User: The target is a PaaI family thioesterase from Zeimonas.

Target sequence: MHLGALWRDLGPGRSELVLDQQPHHSNSLEMAHGGVVMTLLDVAMARAGSTLAEPERGERSVLITIEMKTTFMAPATGKIRAEGRVLRRTSSMAFCEADLFDGHGHLSARASGTFRYLKQRRQ

Starting nanobody, numbered sequentially: QVQLVESGGGLVQAGGSLRLSCTASGRTSSIYNYAWFRQAPGKEREFLATVYALIDHTYYMDSVKGRFTISRDKGKNTVYLQMDSLKPEDTAVYYCTAIRLSRGLSIYWGQGTQVTVSS

The two are predicted to dock like this:
């Protein structure tokens, strides 16, 4: 199964990821499963952190997940939207949160996480 | 584009252990994470654990935390689920999944492997 995803930066330290499930007569089997929800939240937080990457400090636009916690509140259906935000940045880390909304605008899941900025390889 | 094949299921006594394997083939370099799910008779599919493809970061649902361990062998494109201290409640079909992230998100499922835990 393939789902379309669109990425958007909402300004410094904020991101949006929209996943539109393709028009199948989908049921709970094609709804966002826990692994998909977790992936969307993870990516949303990482991209929020990426908007604050500083190339002049040798930082890449790619972060890695150090840890995250996901709270699953309700099944997610339809056009799923995840919003990521950086709560605080240290010298090498970003502390982020993300919320996932279903196609009816209801909060379906939430995550928090810690991310590390990667450095460019020294050549 | 990605094919997943599970193995290692079977019958085991309560308190025993089993190791499930999931071998991925096809366009595996674009995979973001792997996960294990299970579905017991008459129940909804349950997410258990995930491991990130780029780094060996893992996440577990509370129901299996401390008893199940997900891991990878990158050289063999294989994901494992080590299941210890098995209980009759763990009886289910276990599924491997892979998520590929590009412009869209693709979900791939294995055929499943039956695990039966007897009293």
């Amino acid at each position: 199964m393939h789902l379309g995803a669109l990425w958007r930066d909402l300004g410094p330290g904020r991101s949006e990821l929209v996943l539109d499930q393709q028009p199948h007569h989908s049921n709970s089997l094609e709804m966002a499963h826990g692994g998909v929800v977790m992936t969307l939240l993870d990516v949303a937080m990482a991209r929020a952190g990426s908007t604050l990457a500083e190339p002049e400090r040798g930082e890449r636009s790619v972060l890695i997940t150090i840890e995250m916690k996901t709270t699953f509140m309700a099944p997610a259906t339809g056009k799923i939207r995840a919003e990521g935000r950086v709560l605080r940045r240290t010298s090498s880390m970003a502390f982020c949160e993300a919320d996932l909304f279903d196609g009816h605008g209801h909060l379906s899941a939430r995550a928090s996480g810690t991310f590390r900025y990667l450095k460019q390889r020294r050549q | 584009q990605v094919q997943l094949v599970e193995s290692g299921g079977g019958l085991v006594q309560a308190g025993g252990s089993l190791r499930l394997s999931c071998t991925a083939s096809g366009r595996t370099s674009s995979i973001y994470n792997y996960a294990w799910f299970r579905q017991a008779p008459g129940k909804e599919r349950e997410f258990l654990a995930t491991v990130y493809a780029l780094i060996d970061h893992t996440y577990y649902m509370d129901s299996v935390k401390g008893r199940f361990t997900i891991s990878r062998d990158k050289g063999k494109n294989t994901v494992y689920l080590q299941m210890d201290s098995l209980k009759p409640e763990d009886t289910a079909v276990y599924y491997c999944t892979a998520i590929r992230l590009s412009r869209g998100l693709s979900i791939y499922w294995g055929q499943g492997t039956q695990v039966t835990v007897s009293s």

All structures and binding outcomes here are computed predictions, not measurements.

The binder's Y32, in CDR1, rests on target T39 and V43 and hydrogen-bonds to D42. Does Y32D improve predicted binding?

Advisor: No, it worsens it, and the model cannot place the variant with confidence. Aspartate probably covers V43 poorly and puts a negative charge near the target's acidic D42.

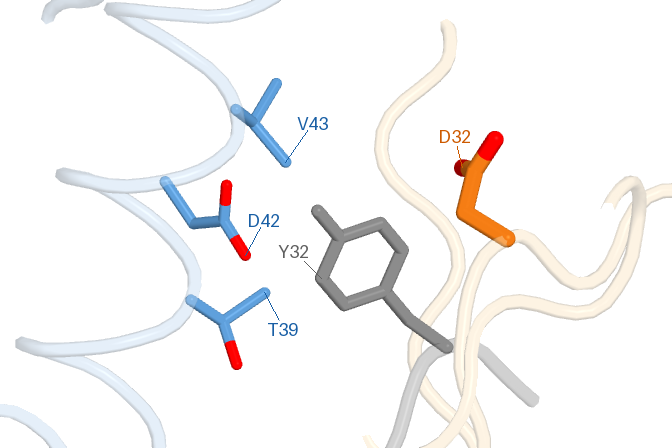
Y32D beside target T39, D42 and V43, with the old side chain gray, the new one orange and the target blue. Here and below, any dashes link polar atoms that lie close in one sampled model; the description keeps to bonds found in a majority of the models.

User: In CDR2, Y59 touches target M38. In CDR3, G104 grazes target residues 2–5 and S106 hydrogen-bonds to H2. Is predicted binding lost with Y59H/G104A/S106D?

Advisor: No, it's gained, and this becomes the parent. H59 touches target F72 as well as M38, A104 settles against H2, and D106 keeps the hydrogen bond while packing closer. Both loops seem to fit more snugly, though no single mutation can be credited.

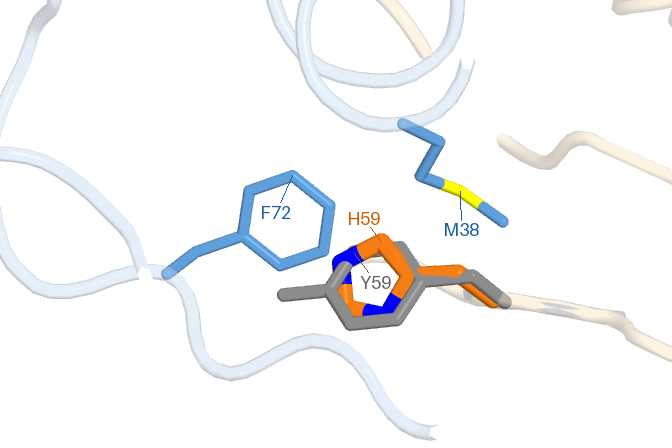
Y59H with target M38 and F72, the old binder laid onto the new pose.

User: H59 lies against target M38 and F72, while L105 touches L3 and V36 and pairs with L3's backbone. How should H59Y/L105Y rank against the parent?

Advisor: Far below it in predicted binding, with no reliable pose. The starting design accommodates Y59, so crowding by Y105 is a plausible but unisolated cause.

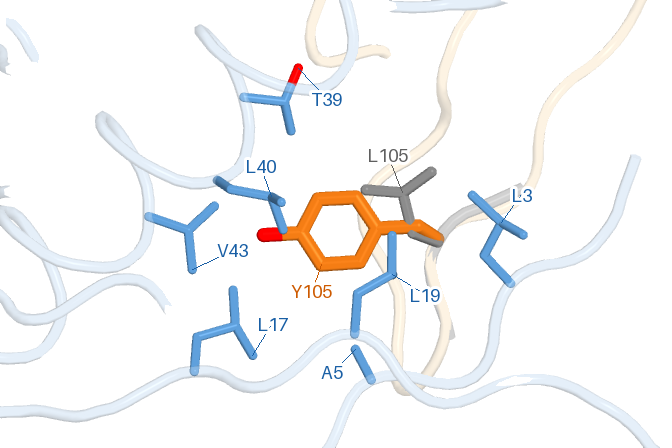
L105Y laid onto the earlier pose, among target residues including L3, L19 and L40.

User: Y52 hydrogen-bonds to target M38's backbone and touches M38, D42 and M68. L54 has no steady contact, and R103 only brushes target A5. Does Y52K/L54S/R103D make a better binder?

Advisor: No, it's predicted to be about the same, so the parent stays. K52 trades the hydrogen bond for a salt bridge with target D42, while S54 and D103 hardly reach the target. Gains and losses may cancel.

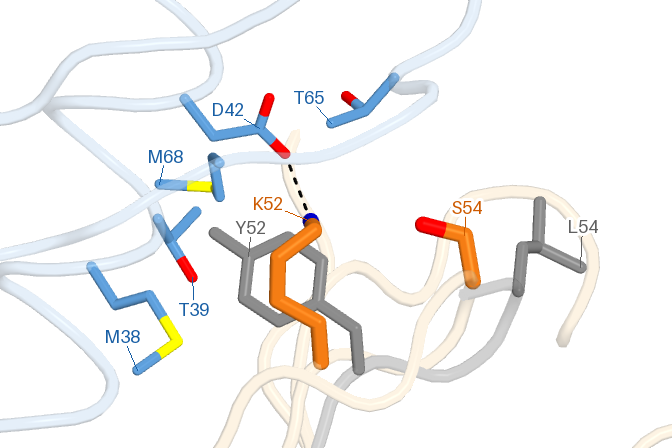
Y52K and L54S near target M38, D42, T65 and M68.

User: Y32 touches target T39 and V43, A104 touches H2, and H57 lies on M38 and M68, bonding to M68's backbone. Is binding lost with Y32F/H57Y/A104G?

Advisor: Yes, predicted binding declines. Y57 keeps the histidine's contacts, but F32 leaves target V43 for D42, and G104 only skims H2. Losing a hydroxyl and a methyl may loosen the fit, but their effects can't be separated.

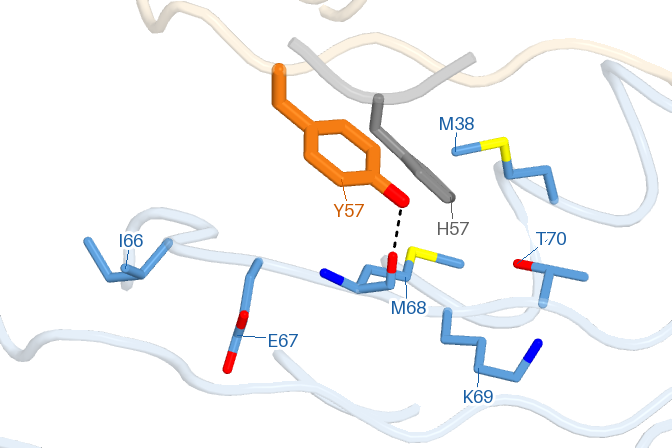
H57Y beside target M38 and I66 through T70.

User: Y52 sits on target M38, D42 and M68, and H59 on M38 and F72. I107 touches M1 and V36 and pairs with M1's backbone. Where does Y52I/H59Y/I107V rank?

Advisor: Far below the parent, by prediction. I52 loses the D42 contact and the hydrogen bond to M38, and Y59 touches only F72. V107 keeps its backbone bond but packs against target L3 instead. Thinner packing at several places may add up.

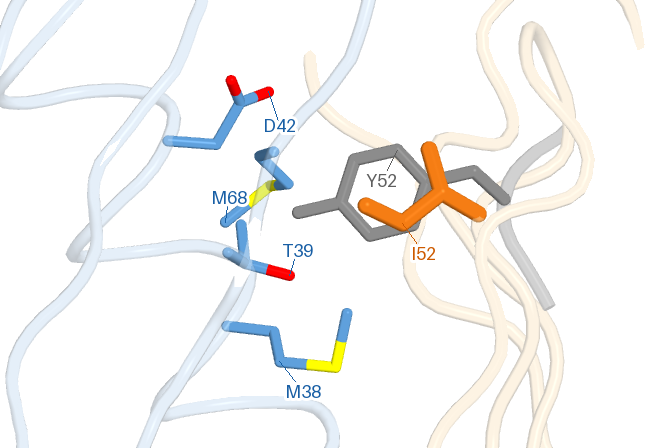
Y52I with target M38, T39, D42 and M68.

User: I55, in CDR2, touches target T65. Does I55F make a better binder?

Advisor: No, a worse one in the model. F55 moves to target I64, and the binder's N33 and Y52 lose hydrogen bonds to the target's backbone. The larger ring may nudge its neighbours out of position.

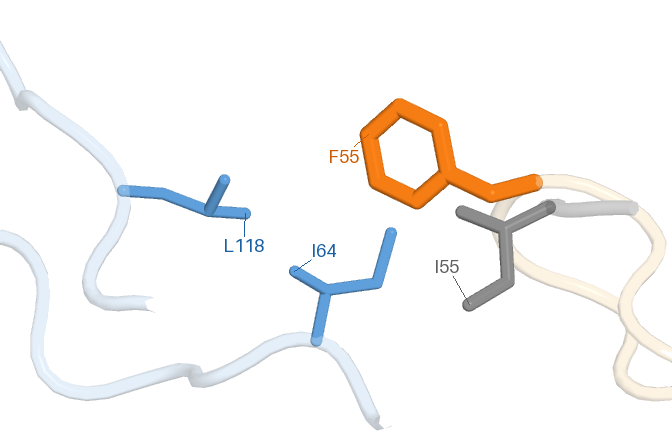
I55F with target I64 and L118, the old binder laid onto the new pose.

User: R103 makes only glancing contact with target A5. Is binding lost with R103D alone?

Advisor: Yes, it's predicted to decline. D103 grazes A5 just as arginine does, so the contacts don't explain the result.

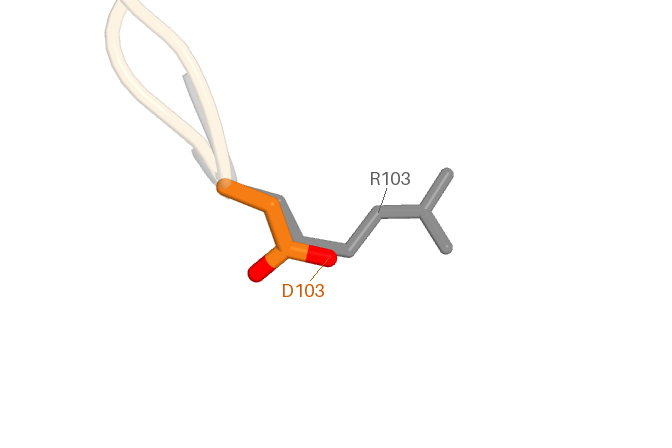
R103D, with no target residue close enough to draw.

User: D106 packs and hydrogen-bonds with target H2. How does D106Y compare with the parent?

Advisor: Its predicted binding ranks lower. Y106 still touches H2 but makes no hydrogen bond. A short polar side chain, like aspartate or the original serine, seems better placed to bond with that histidine.

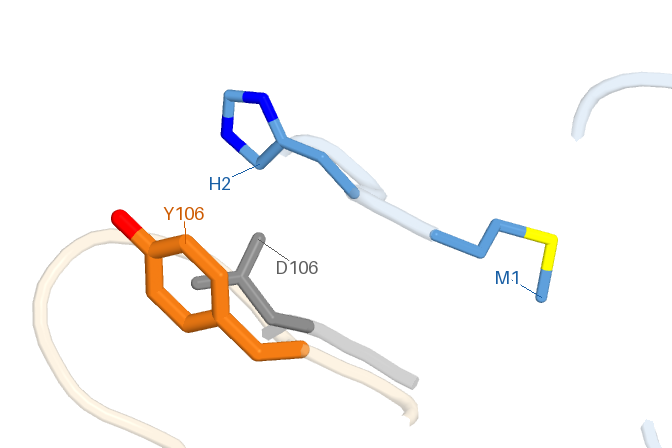
D106Y beside target M1 and H2.

User: H57 touches target M38 and M68 and bonds to M68's backbone, while D106 bonds to H2. Does H57A/D106F improve the binder?

Advisor: No, it's predicted to be much worse. A57 merely grazes target T65, and F106 touches H2 without a hydrogen bond. The pose shifts, and the binder's Y32 and N33 let go of target T39. Removing polar anchors from both CDR2 and CDR3 probably lets the binder slide.

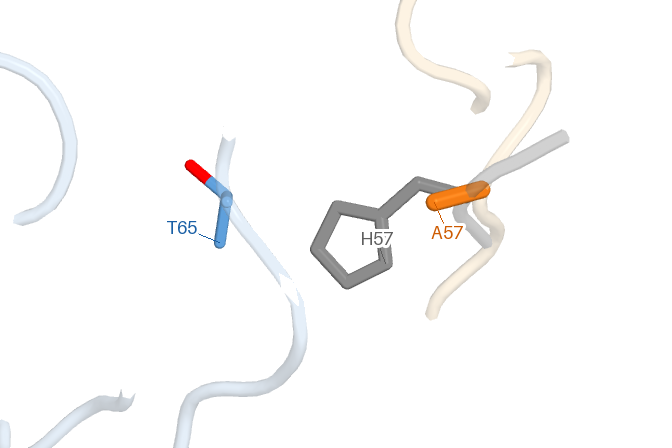
H57A with target T65, the old binder laid onto the new pose.

User: Y52 still bonds to target M38's backbone and touches M38, D42 and M68, and L54 has no stable partner. Is binding lost with Y52K/L54S?

Advisor: No, the model predicts a gain, making this the parent. K52 lies along target M38 and M68 and forms a salt bridge with D42, while S54 makes no lasting contact. Either mutation could contribute. R103D, unfavorable alone, probably masked this gain earlier.

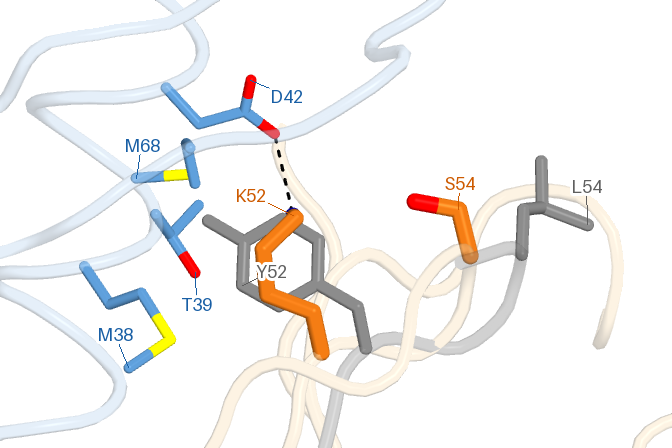
Y52K and L54S near target M38, T39, D42 and M68.

User: S102 makes a backbone hydrogen bond with target W7, and R103 skims A5. How should S102T/R103H be ranked?

Advisor: Level with the parent in predicted binding, so it isn't kept. T102 and the binder's L101 both lose touch with target W7, and H103 remains peripheral. A new hydrogen bond from the binder's H57 to target T70's backbone may compensate.

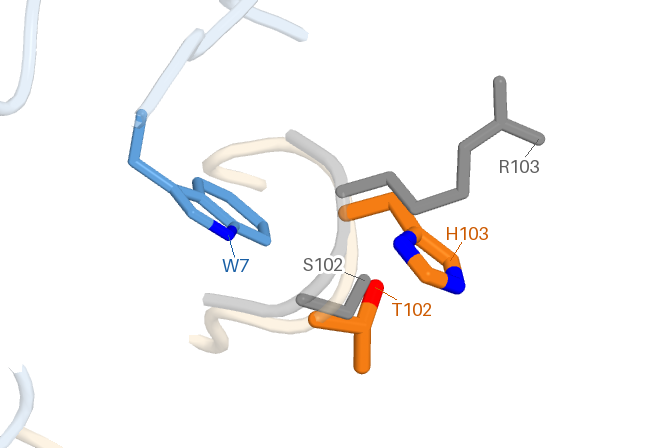
S102T and R103H near target W7.

User: T50, in CDR2, rests on target G35, and R103 brushes A5. Does T50I/R103Y make a better binder?

Advisor: No, a far worse one by prediction. I50 touches target G35 and M38, and Y103 grazes W7. However, the binder's N33 leaves G35, and its framework F37 and F47 leave target H33. Isoleucine may prop the surfaces apart where glycine allows a close approach, though Y103 could share the blame.

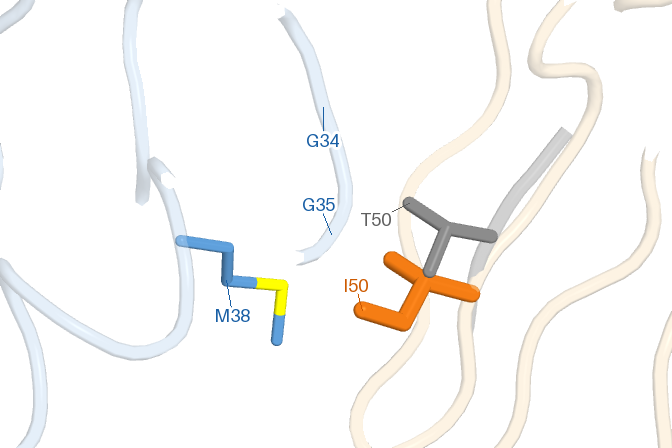
T50I against target G34, G35 and M38.

User: I55 now touches target E67, and D106 bonds to H2. Is binding lost with I55L/D106E?

Advisor: Yes, modelled binding declines. L55 shifts to target T65, E106 touches H2 without bonding, and the binder's L101 loses target W7 and T39. Glutamate keeps the charge but may be too long for the hydrogen bond, although L55 could also matter.

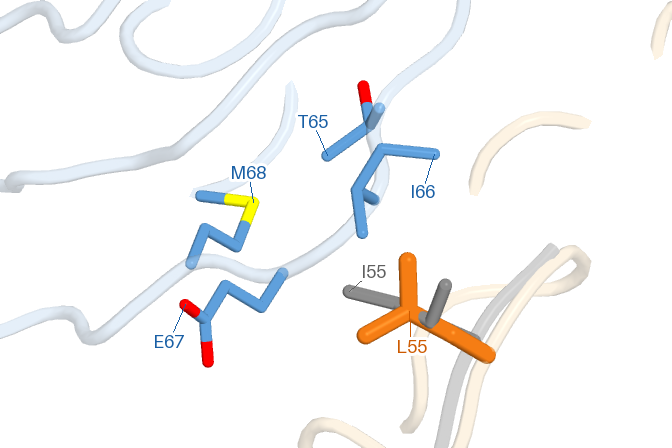
I55L beside target T65 through M68.

User: K52 lies on target M38 and M68 and forms a salt bridge with D42. Where does K52L rank against the parent?

Advisor: Above it in predicted binding, and it becomes the parent. L52 touches only target M38, so the salt bridge is dispensable. Leucine may suit methionine's nonpolar surface while avoiding the cost of burying a charge. The earlier variant with isoleucine here fared badly, but its branching differs and it carried other mutations.

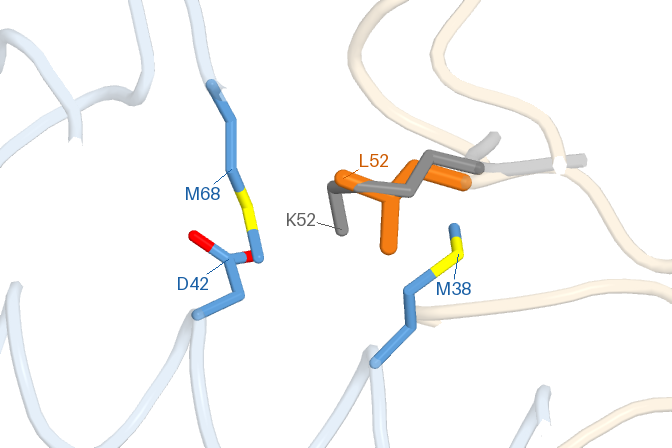
K52L with target M38, D42 and M68.

User: Which design is best overall?

Advisor: The K52L variant, which carries Y52L/L54S/Y59H/G104A/S106D relative to the start. It is predicted to bind far better than the starting nanobody, with a confidently modelled interface.

Final sequence: QVQLVESGGGLVQAGGSLRLSCTASGRTSSIYNYAWFRQAPGKEREFLATVLASIDHTHYMDSVKGRFTISRDKGKNTVYLQMDSLKPEDTAVYYCTAIRLSRALDIYWGQGTQVTVSS

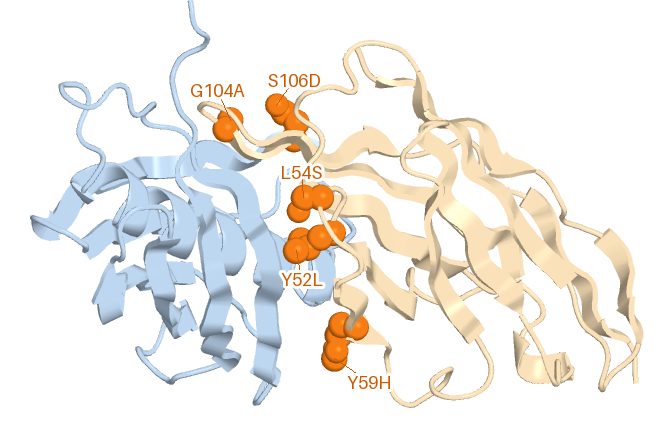
The final complex, target pale blue and binder pale orange, with side chains that differ from the start as orange spheres.

User: What does this target want from a binder?

Advisor: The predictions favor close, largely nonpolar packing on the target's G34–V43 helix. The binder's Y32 covers T39 and V43, leucine at 52 meets M38, and compact N33 and T50 sit against G35. Framework F37 and F47 rest on target H33.

Along the target's T65–F72 strand, they favor isoleucine at binder position 55, a ring at 57 that can hydrogen-bond to M68's backbone, and histidine at 59 against F72. At the target's N-terminus, the binder's L105 and I107 pair with the backbone of L3 and M1, while A104 and a short hydrogen-bonding residue at 106 meet H2.

The clearest things to avoid in the binder are aspartate at 32 or 103, phenylalanine at 55 and tyrosine at 106, each predicted to weaken binding alone. Extra bulk at 50 or 105, alanine at 57 and tyrosine back at 59 are also suspect, though they appear only alongside other mutations.